# Side-chain replacements in a minibinder against an archease domain-containing protein

The target was an archease domain-containing protein, possibly one domain of a longer chain. Its site combined a helical face bearing aromatic and acidic side chains with neighbouring loop and strand segments.

Target sequence: MPYRFLADISIADVAFEAEGKTLEELFEGAALAVTNAMVEDVRSIEQKTPKNIEVKAENVEMLLFHFLQELIFYKDAELLLFGKFDLAIEQRNGSWHLRGKAYGEEISPDKHELLADVKAVSLYKFRVKRSTGGWQATVIIDV

Starting minibinder, 87 residues: HDPDEYYRAVFETRIRRYKRKTHFYIFLYILDEDGNIVDGKLVALYYEDQDGNIHEPRRYSDEEVRALMSARGVTDYEDISYVTRVQ

All structures and outcomes below were computed predictions, and real binding may differ. Each design was compared with the reference, the best design up to that point.

## Phenylalanine 27 to tyrosine and aspartate 39 to leucine

Replacing phenylalanine 27 with tyrosine and aspartate 39 with leucine made the modelled interaction much weaker. In the starting binder, Phe27 had rested against target Phe65, His66 and Gln69, and Asp39 against target Tyr124. The variant could not be placed reliably, so its contacts offered no explanation.

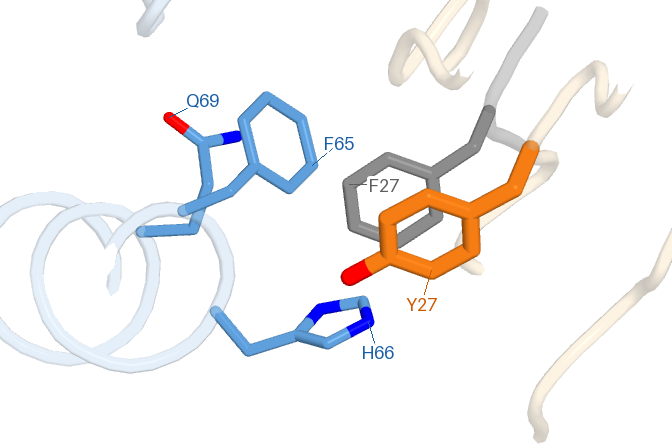
Phenylalanine 27 to tyrosine, with the old side chain gray, the new one orange, and target Phe65, His66 and Gln69 blue. These views use one predicted model apiece and draw its polar contacts as dashes; the description keeps to bonds found in a majority of the models.

## Tyrosine 25 to aspartate and glycine 40 to methionine

The design combining tyrosine 25 to aspartate with glycine 40 to methionine was far inferior by the score. Binder Met40 kept the backbone hydrogen bond to target Leu123 and added packing against it and Phe65. However, binder Asp25 scarcely reached target Phe73, and binder Arg14 and Phe27 lost target His66. Exchanging a ring for a short carboxylate beside a hydrophobic surface was plausibly costly, although neither replacement was tested alone.

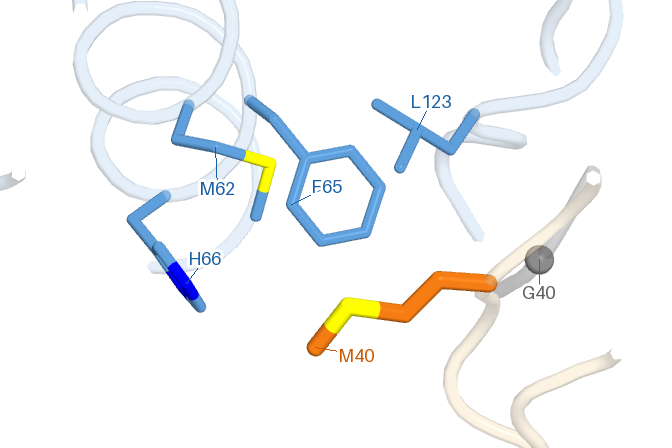
Glycine 40 to methionine, with target Met62, Phe65, His66 and Leu123.

## Tyrosine 25 to phenylalanine

With tyrosine 25 changed to phenylalanine, the modelled interaction became stronger, and this design became the reference. Both rings, on the binder's second strand, lay against target Phe73. Removing the hydroxyl may have suited this nonpolar neighbour.

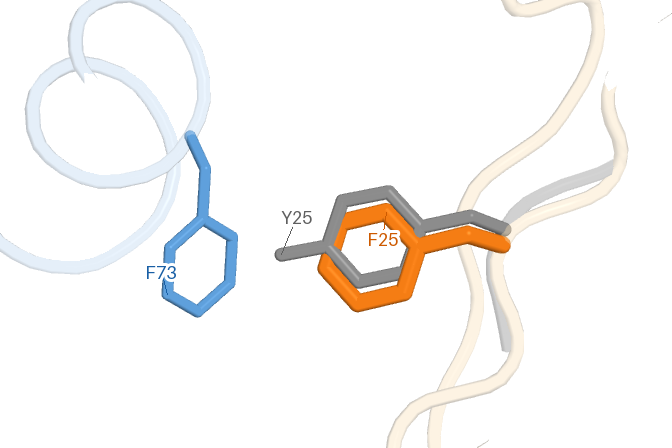
Tyrosine 25 to phenylalanine, with target Phe73.

## Leucine 45 to phenylalanine

Changing leucine 45 to phenylalanine left the score essentially unchanged and was not retained. On the binder's third strand, leucine had only grazed target Phe73, whereas the ring met both Phe73 and Asp76. The extra contact brought no evident benefit.

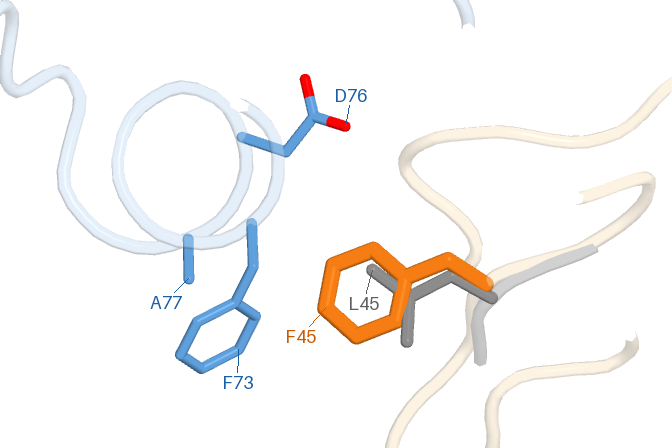
Leucine 45 to phenylalanine, with target Phe73, Asp76 and Ala77.

## Lysine 41 to glutamate

Lysine 41 to glutamate weakened the modelled interaction. The third-strand lysine had formed a salt bridge with target Asp142. Glutamate touched target Ala120 but brought a negative charge near Asp142, making repulsion a likely cause. Binder Arg58 also lost its salt bridge to target Asp117.

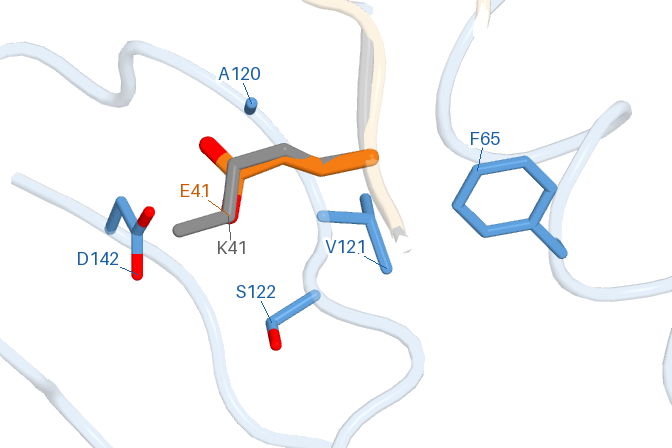
Lysine 41 to glutamate, with target Ala120, Ser122 and Asp142.

## Proline 57 to leucine

Proline 57 to leucine was superior by the score and joined Phe25 in the reference. Proline, on the binder's fourth strand, had made marginal contact with target Asp76. Leucine settled against target Ala77, and may have helped through this nonpolar contact or by fitting strand geometry better.

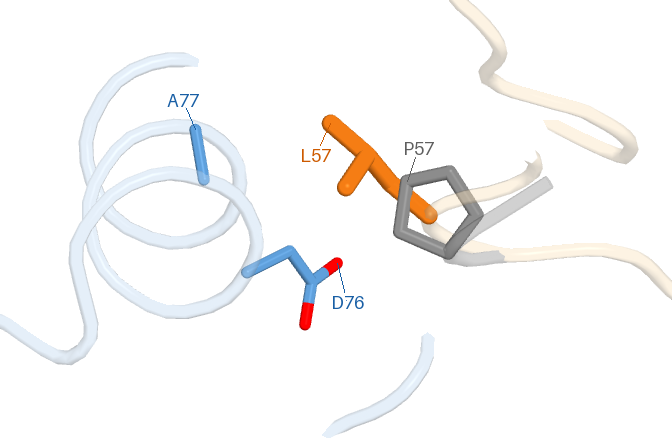
Proline 57 to leucine, with target Asp76 and Ala77.

## Arginine 72 to tyrosine

The modelled interaction became much weaker when arginine 72 was changed to tyrosine. Arginine had reached from the binder's helix to target Tyr124, while tyrosine found no stable partner. The binder shifted, its Tyr18 losing a hydrogen bond to target Lys51 and its Phe27 leaving target His66 and Gln69.

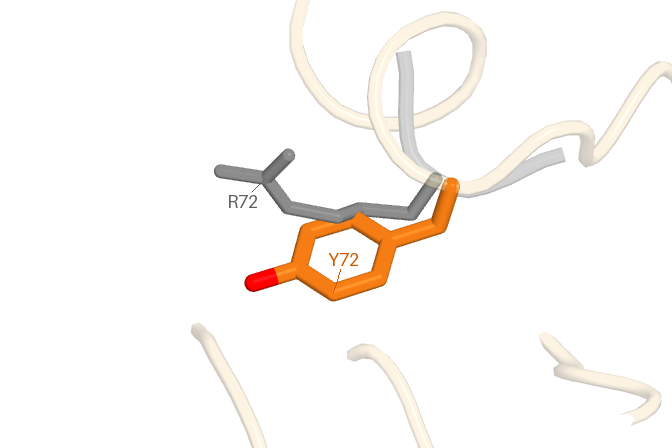
Arginine 72 to tyrosine, with the old binder overlaid on the new pose and no target residue near enough to draw.

## Lysine 41 to arginine

Lysine 41 to arginine scored about level with the reference, which kept lysine. Arginine preserved the salt bridge to target Asp142 and contact with Ala120, and added a hydrogen bond to target Ser122. Together with the glutamate result, this suggested that positive charge mattered more than which residue supplied it.

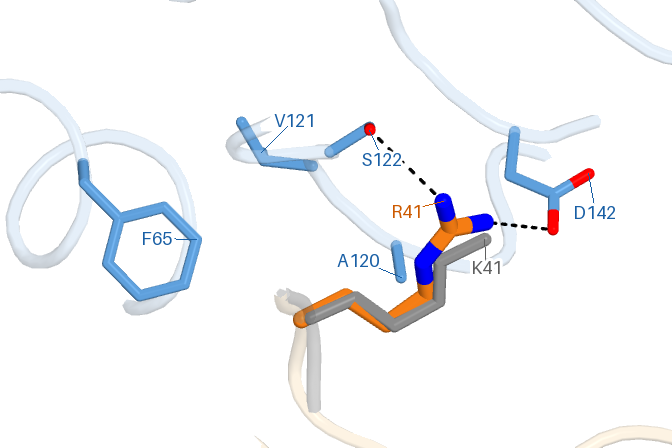
Lysine 41 to arginine, with target Ala120, Ser122 and Asp142.

## Arginine 16 to isoleucine and tyrosine 29 to methionine

Together, arginine 16 to isoleucine and tyrosine 29 to methionine gave a far inferior score. Binder Arg16 had paired with target Glu70, leaned on Phe73 and hydrogen-bonded to Tyr74, and isoleucine sustained none of this. Binder Met29 kept target Leu123 but lost Met62. Either loss could have contributed.

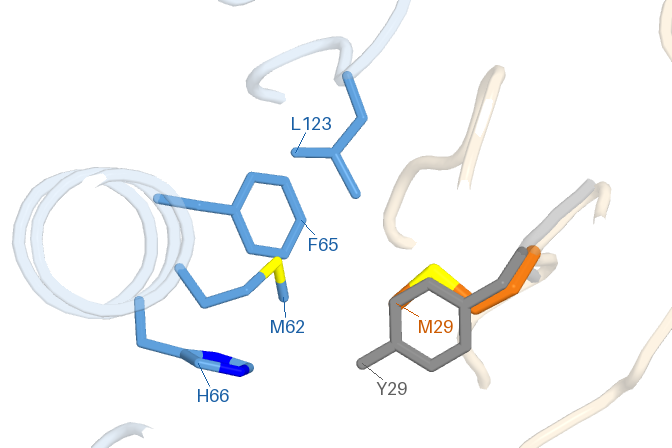
Tyrosine 29 to methionine, with target Met62, Phe65, His66 and Leu123.

## Aspartate 39 to asparagine

Aspartate 39 to asparagine was inferior by the score. Both side chains lay against target Tyr124, and the amide added a hydrogen bond to that residue's backbone. The contacts did not explain the decline.

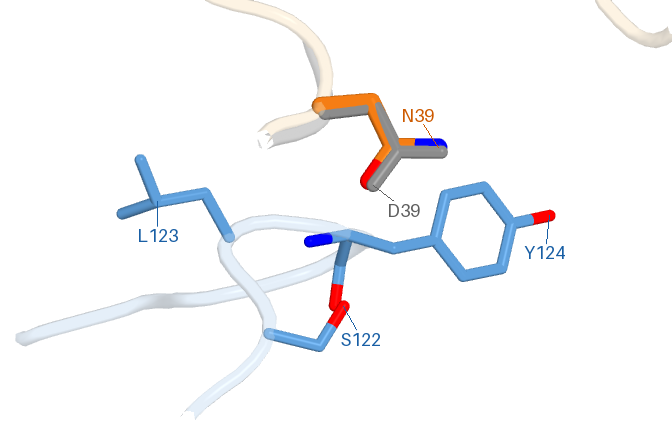
Aspartate 39 to asparagine, with target Ser122, Leu123 and Tyr124.

## Aspartate 39 to tryptophan and tyrosine 60 to asparagine

Pairing aspartate 39 to tryptophan with tyrosine 60 to asparagine greatly weakened the modelled interaction. Binder Trp39 still met target Tyr124. In a binder loop, Tyr60 had covered target Ala120 and hydrogen-bonded to Asp142, but the shorter asparagine held neither. Lost reach was one plausible cause, though an effect of the bulky tryptophan could not be excluded.

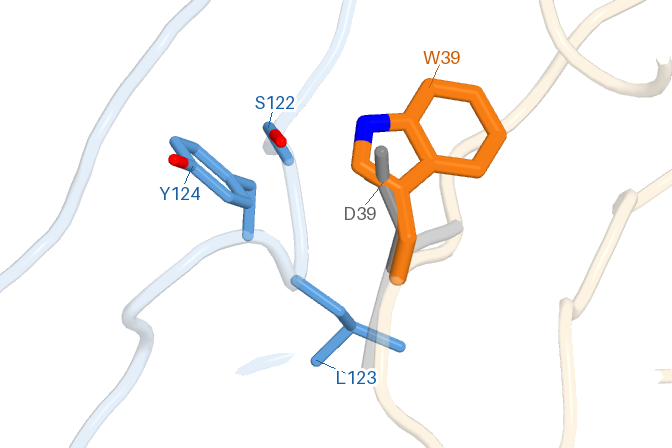
Aspartate 39 to tryptophan, with target Ser122, Leu123 and Tyr124.

## Leucine 42 to glycine and arginine 58 to lysine

Leucine 42 to glycine with arginine 58 to lysine made little difference to the score, and neither was kept. Binder Gly42 largely gave up leucine's contact with target Gln69. Binder Lys58 kept the salt bridge to target Asp76, lost that to Asp117, and hydrogen-bonded to the target backbone at Val118 and Lys119. Gains and losses may have balanced.

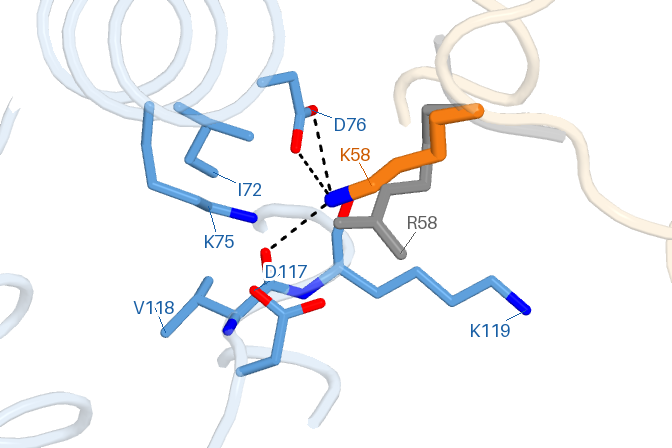
Arginine 58 to lysine, with target Lys75, Asp76, Asp117, Val118 and Lys119.

## Arginine 58 to tyrosine

Changing arginine 58 to tyrosine produced a weaker modelled interaction. Tyrosine stayed against target Lys119 and hydrogen-bonded to its backbone, but the salt bridges to target Asp76 and Asp117 disappeared. This acidic patch appeared to prefer a cation, despite the nearby target Lys75.

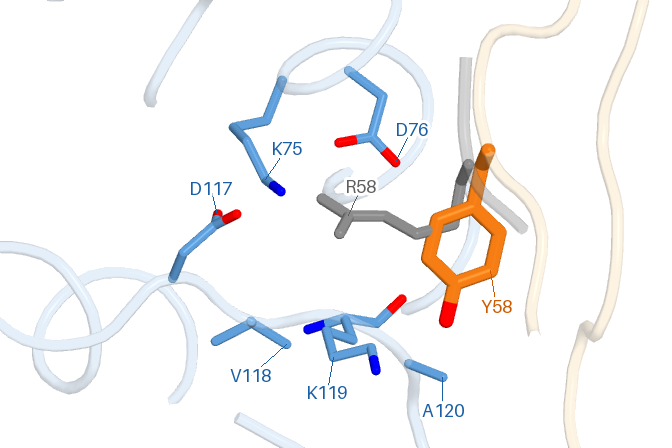
Arginine 58 to tyrosine, with target Lys75, Asp76, Asp117 and Lys119.

## Leucine 45 to phenylalanine and tyrosine 60 to phenylalanine

The design carrying leucine 45 to phenylalanine and tyrosine 60 to phenylalanine was inferior by the score. Binder Phe45 again met target Phe73 and Asp76, while binder Phe60 lay on target Lys119 and Ala120 without the hydrogen bond to Asp142. Because Phe45 had been neutral in an earlier reference, the missing hydroxyl was the likelier cause.

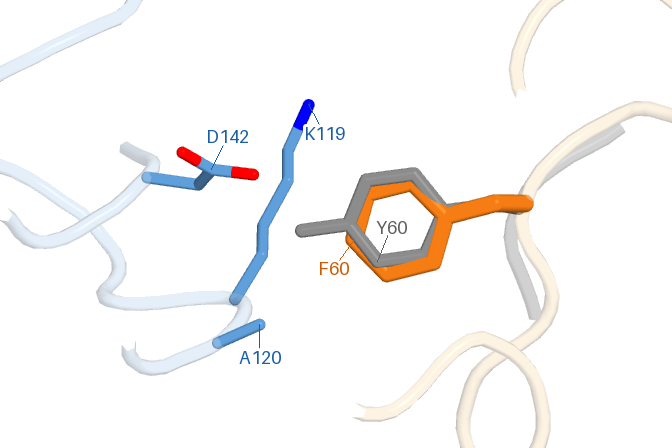
Tyrosine 60 to phenylalanine, with target Lys119, Ala120 and Asp142.

## Arginine 14 to isoleucine and arginine 72 to tyrosine

Arginine 14 to isoleucine combined with arginine 72 to tyrosine strengthened the modelled interaction, and both entered the reference. Binder Ile14 lost arginine's packing and hydrogen bond with target His66, and binder Tyr72 only brushed target Tyr124, so the contacts did not account for the gain. Tyr72 alone had been far inferior against the same reference. Ile14 therefore helped in its presence, but was never tested by itself.

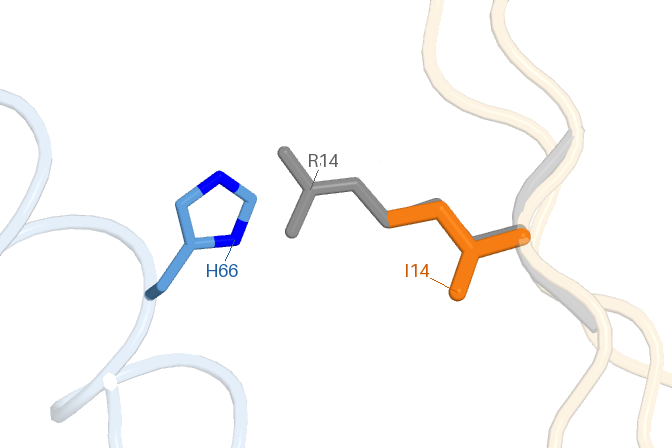
Arginine 14 to isoleucine, with target His66.

## Tyrosine 18 to methionine and tyrosine 29 to leucine

With tyrosine 18 changed to methionine and tyrosine 29 to leucine, the design was far inferior by the score. Binder Tyr18 had hydrogen-bonded to target Lys51 and Glu78 and nestled against Phe73 and Tyr74, while binder Tyr29 had covered target Met62 and Leu123. Neither new residue held a contact, the pose moved, and binder Lys19 lost its salt bridge to target Glu78. One or both rings probably helped position the binder.

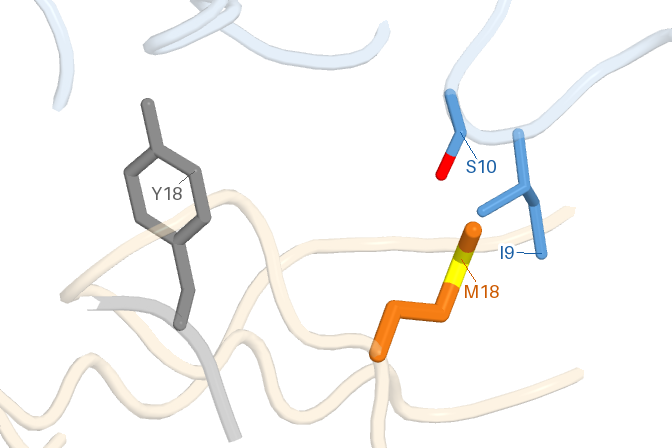
Tyrosine 18 to methionine, with target Ile9 and Ser10 and the old binder overlaid on the new pose.

## Phenylalanine 27 to asparagine and isoleucine 37 to tyrosine

Phenylalanine 27 to asparagine with isoleucine 37 to tyrosine left the modelled interaction weaker. Binder Asn27 exchanged the ring's packing across target Phe65, His66 and Gln69 for a hydrogen bond to Gln69. Binder Tyr37 contacted target Met62 and Leu123, as isoleucine had. The lost ring was a plausible cause, although the replacements were not separated.

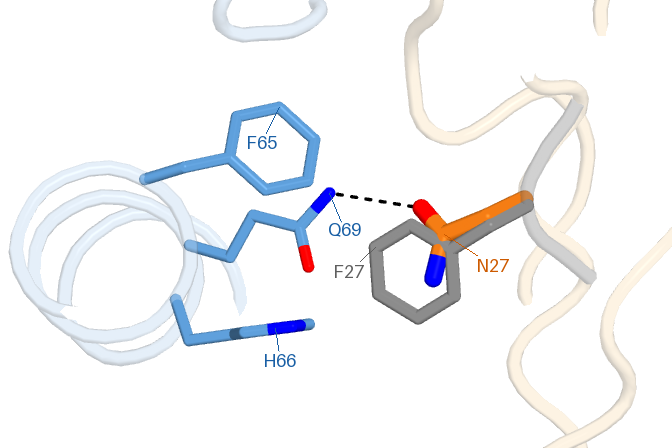
Phenylalanine 27 to asparagine, with target Phe65, His66 and Gln69.

## The final design and the preferences of the site

The best design carried tyrosine 25 to phenylalanine, proline 57 to leucine, arginine 14 to isoleucine and arginine 72 to tyrosine. It was far superior to the start by the score, and its interface was predicted with confidence.

Final sequence: HDPDEYYRAVFETIIRRYKRKTHFFIFLYILDEDGNIVDGKLVALYYEDQDGNIHELRRYSDEEVRALMSAYGVTDYEDISYVTRVQ

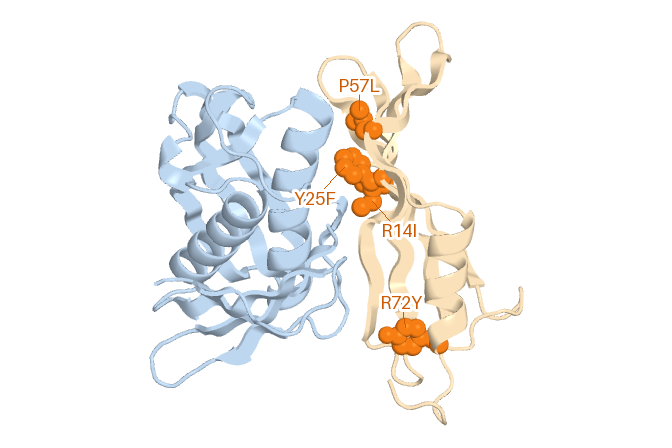
The final complex, with the target pale blue, the binder pale orange and side chains that differ from the start as orange spheres.

On the target's helical face, the predictions favored aromatic and nonpolar binder residues: Tyr18 and Phe25 against target Phe73, Phe27 across target Phe65, His66 and Gln69, and Leu57 on target Ala77. Binder Tyr29 and Ile37 covered target Met62 and Leu123, beside the backbone hydrogen bond from binder Gly40. Ile14 and Tyr72 were favored as a pair, although they made little contact.

Around this packing, the predictions favored cations and hydrogen-bond donors facing the target's acids: lysine or arginine at binder position 41 and tyrosine at 60 for target Asp142, and a positive side chain at 58 for target Asp76. Binder Arg16 and Lys19 likewise paired with target Glu70 and Glu78. The predictions disfavored an acid at binder position 41, tyrosine at 58, Tyr72 without Ile14, and every design that replaced Asp39. Designs that removed a ring at binder position 18, 25, 27, 29 or 60 were also inferior by the score, though each carried a second replacement.